# A Nanobody Against a DUF1488 Protein

A loop proline is the most distinctive residue of this site, surrounded in the starting model by aromatic side chains from the binder. It belongs to a DUF1488 domain-containing protein from Paraburkholderia, the target here of a 116-residue nanobody (VHH). All structures and outcomes below come from computation, and none from experiment.

Target sequence: MDITFPPSVPQYDAQCYTLVFPVCVDGKRIECGITAEALEDHFGARSVRETDLVEAFDEHRHAIEDTAVTLIRATRGAPVLLHSGVFRVYGS

Starting nanobody: QLQLVESGGGLVQAGGSLRLSCTASGSAYSMGWFRQGPGKEREFVAYIWIISGKTYYADSVKGRFTISRDNAKNTLYLQMNSLKSEDTAVYYCAALGDDGGLEAVWGKGTRVTVSS

Co-folded model of the target and the binder:
């Protein structure tokens, strides 16, 4: 399974409180997300305002993407959501 | 411990419909359906982020398949309409839960055969 992350600015879905970013899995583009709560709890986001969430994502992009890779492999290529509980054991 | 049990597979004629069910014995924050056809690798079919309700589909099933969830029954559904012979596969339910860490939980699968 070949997993790459296109360079892009993550998109905030305010209705779902989720920052969405693309991933390519075996050449197919899919979505991944990370919750605003996860960014606040584990990555230093100051608030759920979009600019604060994007800044936290960008500062920790590699760690977030590494976790996404693990979940994508575990689900055999699903559009994964990085919930705060994912980082509780490994992110603190 | 999260466990998943699929049901609803069977034999159906092309153009027909079938609904799969997956009952979870625990909490999950995302769930989905995957399938493995004869001689093929397991592939993504449909997925739902349970907290937000956001749904995702493989291009090959968009417009024909619908994923949904009954929270009261802790059950995930896949409504499959306009079935084609290429939809023949073993269909698997998968989930991510907080007590599973970074590992997915998989059901044992339910077989769907679409005859022409």
């Amino acid at each position: 399974m070949d997993i790459t992350f296109p360079p892009s600015v993550p998109q905030y879905d305010a209705q779902c409180y989720t920052l969405v970013f693309p991933v390519c899995v075996d050449g197919k583009r899919i979505e991944c997300g990370i919750t605003a709560e996860a960014l606040e709890d584990h990555f230093g986001a100051r608030s759920v305002r979009e600019t604060d969430l994007v800044e936290a994502f960008d500062e920790h992009r590699h760690a977030i993407e590494d976790t996404a890779v693990t979940l994508i492999r575990a689900t055999r290529g699903a559009p994964v959501l990085l919930h705060s509980g994912v980082f509780r054991v490994y992110g603190s | 411990q999260l466990q998943l049990v699929e049901s609803g597979g069977g034999l159906v004629q092309a153009g027909g419909s079938l609904r799969l069910s997956c009952t979870a014995s625990g909490s999950a924050y995302s769930m989905g359906w995957f399938r493995q056809g004869p001689g093929k690798e397991r592939e993504f079919v449909a997925y739902i982020w349970i907290i937000s309700g956001k749904t995702y589909y493989a291009d090959s099933v968009k417009g024909r398949f619908t994923i949904s969830r009954d929270n009261a029954k802790n059950t995930l559904y896949l409504q499959m309409n306009s079935l084609k012979s290429e939809d023949t596969a073993v269909y698997y339910c998968a989930a991510l839960g907080d007590d599973g860490g970074l590992e997915a939980v998989w059901g044992k699968g339910t077989r769907v055969t679409v005859s022409s």

Residues are numbered sequentially along each chain, not by an antibody scheme. Each trial makes substitutions in the best nanobody so far, called the incumbent, and is judged against it.

At the start, binder F44, Y47, W49 and Y56 gather around that proline, target P79. Binder L96, L102 and A104, in the third binding loop (CDR3), cover a target helix bearing T70, L71, A74 and T75. Binder Y29 and D98 meet the target at H83.

## CDR3 and the target helix

The first trial is Y29→R/L102→R. Binder Y29 rests against target L81, H83 and V86, while binder L102 lies on target T70 and L71. The resulting nanobody is predicted to be a far looser binder than the incumbent. It has no reliable modelled position on the target. Placing charges on two largely nonpolar patches is a plausible cause, though neither arginine can be blamed individually.

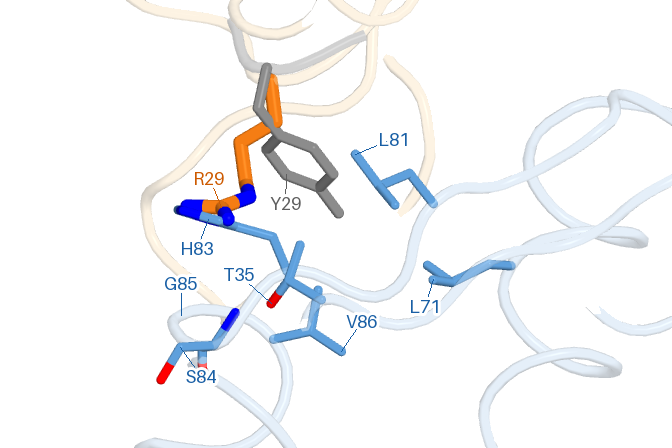
Y29→R is overlaid on the earlier design's pose near target L81, H83 and V86, with the old side chain gray, the new one orange and target residues blue. Throughout, dashed lines are the polar contacts of just the one model drawn; some don't hold up in repeat predictions, and the text doesn't count them.

The next trial evaluates L96→T/L102→W, replacing the leucine that sits on target L71 and T75 and the one on target T70 and L71. This variant is predicted to bind much more weakly than the incumbent. No dependable complex emerges. Threonine offers less nonpolar surface than leucine and tryptophan needs more room, so either could spoil the fit along the helix.

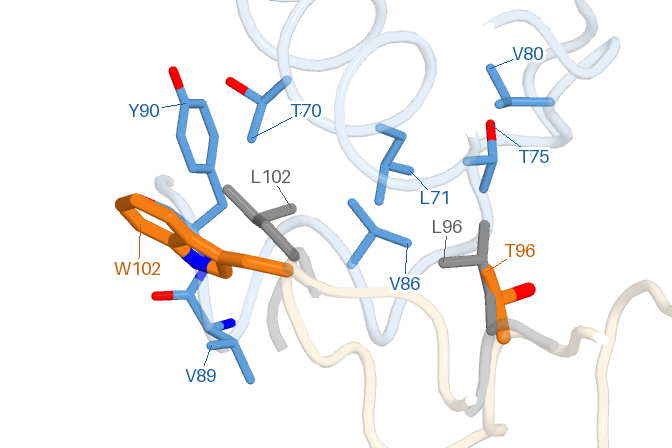
L96→T/L102→W is shown with target T70, L71, T75 and V86.

L96→Y changes only the leucine against target L71 and T75. With it in place, the binder is predicted to underperform the incumbent by a wide margin. Its placement is too uncertain for contacts to be read. The loop, as it stands in this design, may be unable to seat the larger ring.

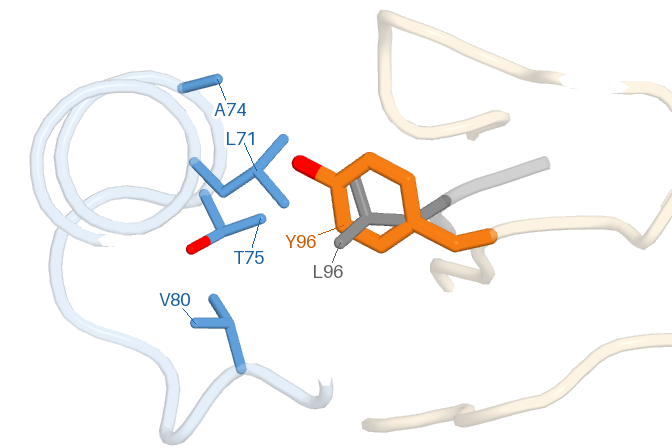
L96→Y is shown beside target L71, A74, T75 and V80.

G97→S alters a CDR3 glycine that makes no lasting contact with the target. The predicted outcome, relative to the incumbent, is a gain. The serine makes no lasting contact either, but binder Y29 now hydrogen-bonds to the backbone of target L81, and binder D98 leans on target H83 and hydrogen-bonds to the backbone of target G85. The benefit is probably indirect, through the shape of the loop. G97→S is carried forward.

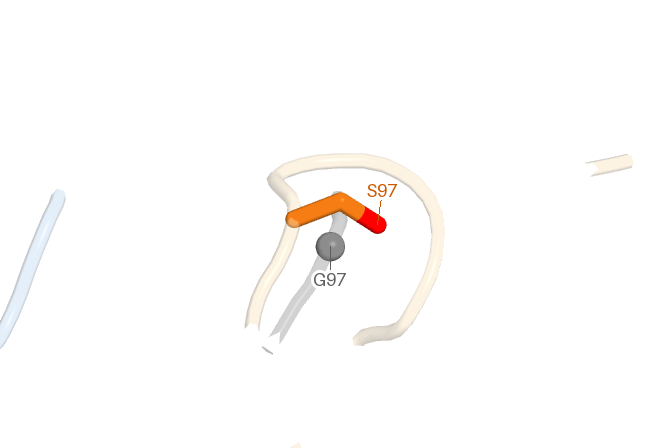
G97→S is shown with no target residue near enough to draw.

## The flanking tyrosines

In Y56→R/L102→W, the outgoing tyrosine hydrogen-bonds to target E31 and lies against both E31 and P79, while the leucine covers target T70 and L71. Once these substitutions are made, the binder is expected to hold the target far more loosely. No trustworthy arrangement of the pair is found. Arginine could in principle pair with the glutamate, but the loss of the ring, the bulk at binder position 102, or both may outweigh that attraction.

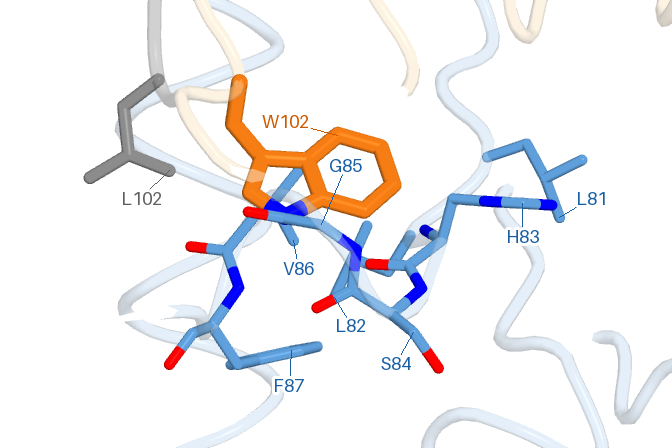
L102→W is overlaid on the earlier design's pose, with target L81, H83, V86 and F87 among the residues drawn.

Y29→I/G101→L replaces a tyrosine that contacts target L81 and H83 and hydrogen-bonds to the L81 backbone, along with a glycine that grazes target L71, G85 and V86. For this variant, the modelled association is strongly disfavored relative to the incumbent. Binder I29 keeps only target H83, and binder L101 finds no stable partner. Binder D98 also lets go of target H83, and binder K54 loses a salt bridge to target D13. Either the missing ring or a side chain at the former glycine may disturb this edge of the site.

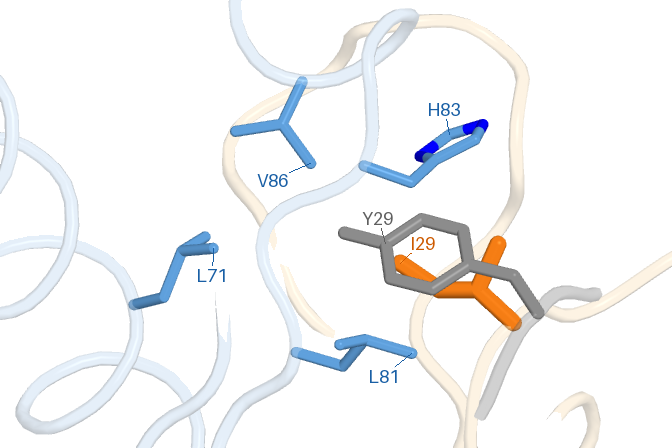
Y29→I is shown with target L71, L81, H83 and V86.

## The two ends of CDR3

L96→Y/A104→P changes the leucine on target L71 and T75 together with an alanine resting on target A74. The result is predicted to be a tighter binder than the incumbent. Binder Y96 takes over the leucine's contacts, while binder P104 only brushes target A74 and T75. Binder E41 gains a salt bridge to target R76, and binder F44 and W49 reach target A78 and V20, respectively. In exchange, binder Y29 releases target L81, and binder K54 loses its bridge to target D13.

The same tyrosine fares badly in the starting design, so its effect depends on context. Proline may shape the loop to accommodate it, although binder S97 also distinguishes this background from the earlier one. Both substitutions are carried forward.

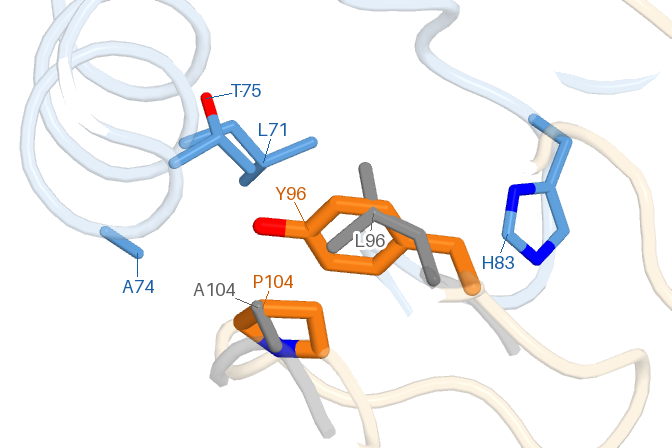
L96→Y/A104→P is shown against target L71, A74, T75 and H83.

## CDR2 and the target strands

W49→M/S97→E replaces a tryptophan of the second binding loop that spans target V20, E31, C32, G33, P79, V80 and L81 and hydrogen-bonds to the P79 backbone. The serine, in this incumbent, bonds through its own backbone to target H83. The variant is computed to bind much more weakly than the incumbent. It settles into no convincing position. Methionine lacks the broad ring and NH donor of tryptophan, a likely reason, but the new glutamate may contribute.

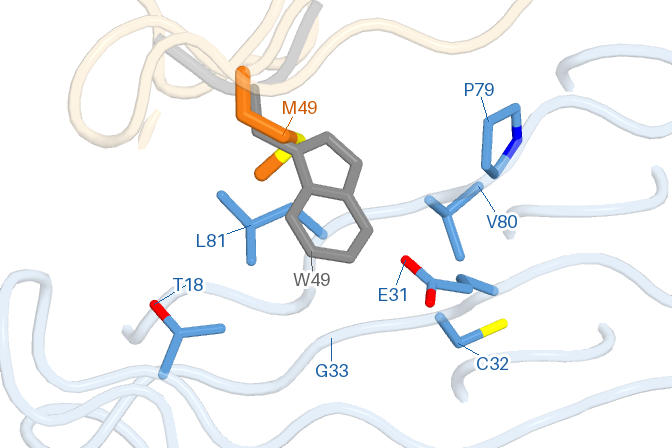
W49→M is overlaid on the earlier design's pose among target E31, C32, G33, P79, V80 and L81.

I51→E/S97→G changes an isoleucine that skims target C16 and T35, and restores glycine where the binder backbone bonds to target H83. With this pair in place, the binder is predicted to outperform the incumbent. Binder E51 lightly touches target C16, binder G97 keeps the backbone bond, and binder K54 loses a salt bridge to target E31. These contacts do not explain the improvement, and neither substitution can be credited alone. Both are carried forward.

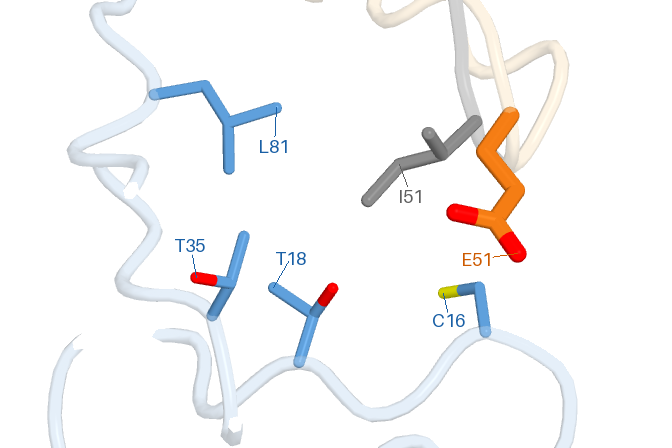
I51→E is shown near target C16, T18, T35 and L81.

Y56→F removes the hydroxyl from a tyrosine that hydrogen-bonds to target E31 and presses on E31 and P79. Against the incumbent, the predicted outcome is a wash. The ring keeps both partners, binder K54 regains its bridge to target E31, and binder W49 loses touch with that glutamate. The hydrogen bond appears dispensable, or else is compensated. The incumbent keeps Y56.

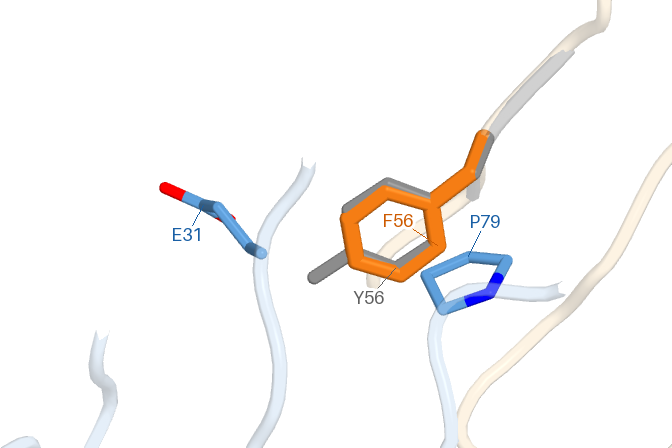
Y56→F is shown with target E31 and P79.

## The tip and base of CDR3

G100→P replaces a glycine in faint contact with target G85 and R88. With the proline installed, the binder is expected to hold the target about as before. Binder P100 lies against target R88, binder L102 reaches target V89 and Y90, and binder K54 pairs with target E31. The loop tip seems to tolerate stiffening, but the added contacts bring no clear benefit, and the substitution is not kept.

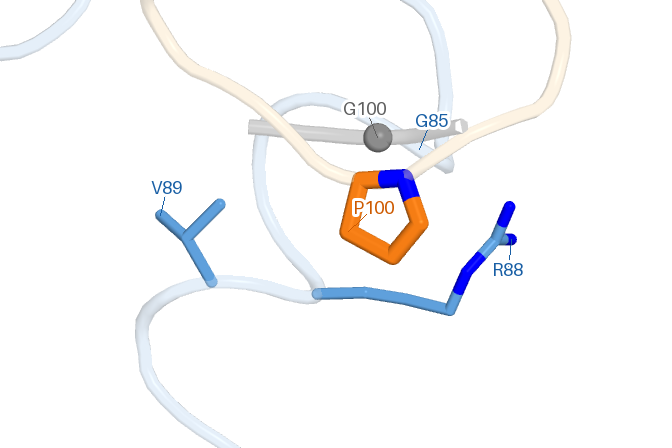
G100→P is shown beside target G85, R88 and V89.

Y96→N puts a small amide in place of the ring lying on target L71 and T75. For this binder, the computed association is heavily disfavored relative to the incumbent. The asparagine scarcely reaches target L71, T75 and H83. Binder E41 loses its bridge to target R76, and binder D98 its backbone bond to target R88. New packing by binder L102 and P104 apparently cannot make up for the lost cover on the helix.

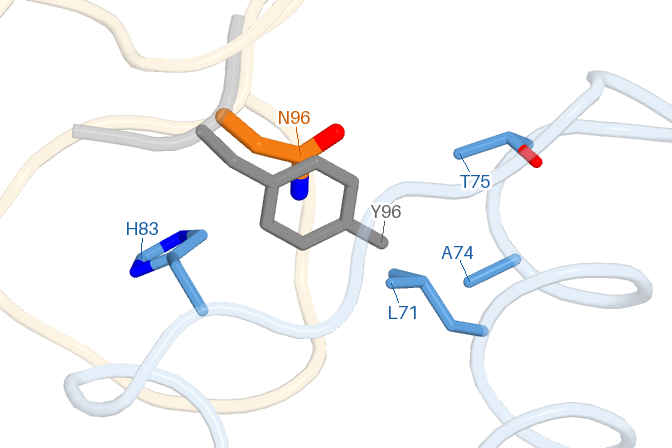
Y96→N is shown with target L71, A74, T75 and H83.

## The target loop from A78 to H83

Y29→F trims the hydroxyl from a ring that now rests only on target H83. The resulting nanobody is predicted to be about as tight a binder as the incumbent. Phenylalanine makes the same contact, which suggests that the ring suffices in this background. The incumbent keeps Y29.

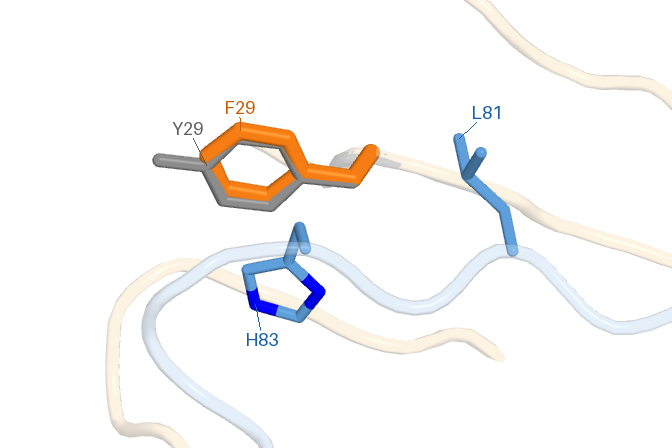
Y29→F is shown next to target L81 and H83.

Next comes S30→V/Y47→E, at a serine that grazes target L81 and a tyrosine that covers target A78 and P79. This variant is predicted to bind far more weakly than the incumbent. The valine settles against target L81, but the glutamate retains only target P79. Binder W49 loses target V20 and E31, as well as its hydrogen bond to the P79 backbone. A charge within the aromatic cluster is a likely cause, though the valine could also displace the tryptophan.

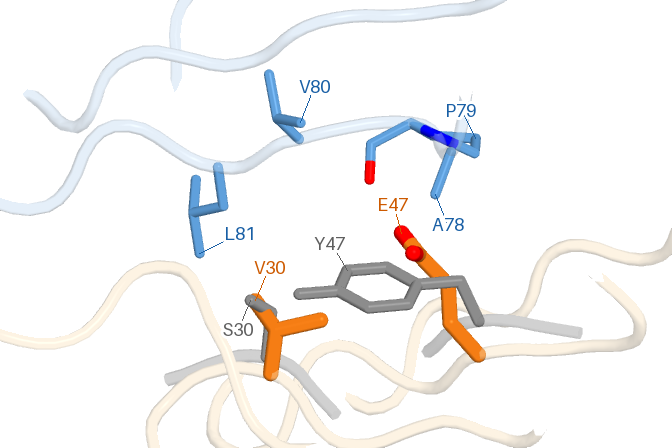
S30→V/Y47→E is shown along target A78, P79, V80 and L81.

## The CDR3 backbone and the helix face

G97→P/P104→L replaces the glycine whose backbone bonds to target H83 and the proline that brushes target A74 and T75. Compared with the incumbent, the predicted outcome is a large loss. Binder L104 sits more fully on both helix residues, but binder P97 has no persistent contact. Binder D98 loses its backbone bond to target R88, and binder L102 shifts from target L71 to V86. Proline restricts the backbone and lacks an amide hydrogen, so it may distort the loop at position 97, though the change at 104 could matter too.

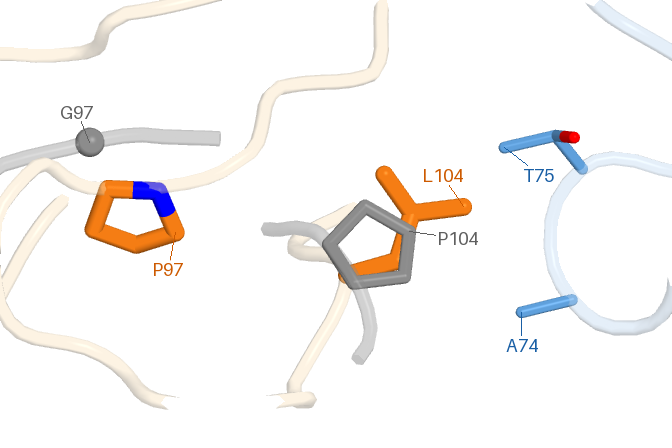
G97→P/P104→L is shown with target A74 and T75.

D99→L changes an aspartate that hydrogen-bonds through its backbone to target Y90. Once leucine is in place, the binder is predicted to hold the target much as before. The bond survives, presumably because it does not depend on the side chain. The incumbent keeps D99.

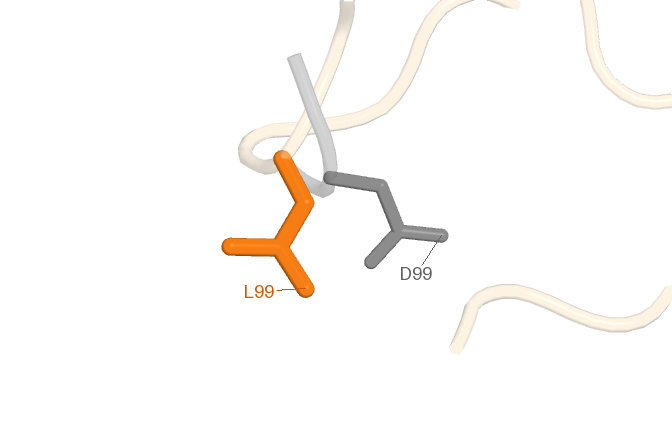
D99→L is shown with no target residue close enough to appear.

Y96→Q exchanges the ring on target L71 and T75 for a flexible polar side chain. For the binder carrying it, the predicted association is strongly disfavored relative to the incumbent. The glutamine hydrogen-bonds to the backbone of target L81 but no longer lies on the helix, and binder E41 loses its bridge to target R76. As with asparagine, extra packing by binder L102 and P104 does not compensate. Covering the helix seems to be worth more here than a new hydrogen bond.

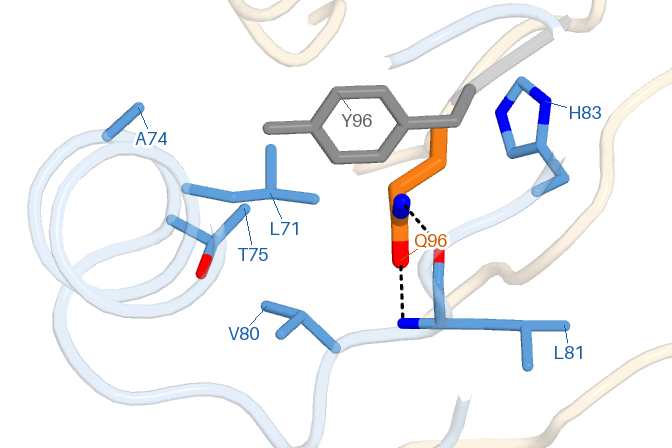
Y96→Q is shown among target L71, T75, V80, L81 and H83.

## The interface as a whole

The best design carries I51→E/L96→Y/A104→P, with position 97 back at its original glycine. It is predicted to bind far better than the starting nanobody.

Final nanobody: QLQLVESGGGLVQAGGSLRLSCTASGSAYSMGWFRQGPGKEREFVAYIWIESGKTYYADSVKGRFTISRDNAKNTLYLQMNSLKSEDTAVYYCAAYGDDGGLEPVWGKGTRVTVSS

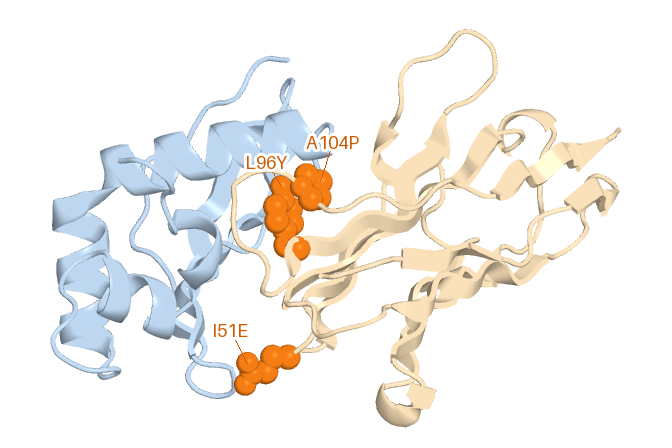
The final complex is shown with the target pale blue, the binder pale orange and the side chains from I51→E/L96→Y/A104→P as orange spheres.

The predictions favor an aromatic enclosure for target P79, built from binder F44, Y47, W49 and Y56, with the tryptophan also reaching the target strands. Tyrosine and phenylalanine serve about equally at binder position 56, and likewise at position 29 against target H83. At the rim, binder E41, K54 and D59 form modelled salt bridges with target R76, D13 and K28, respectively, though no trial tests them directly.

Against the target helix, the predictions favor leucine at binder position 102 and ample nonpolar surface at 96, either leucine or, in a loop that also carries P104, tyrosine. Binder positions 97 to 99 and 101 engage the target through their backbones, and the loop tolerates leucine at 99 or proline at 100.

The clearest thing to avoid is a polar amide at binder position 96. The predictions also discourage charges in place of the contact aromatics, methionine at 49, arginine or tryptophan at 102, and proline at 97, although each of those warnings rests on paired substitutions.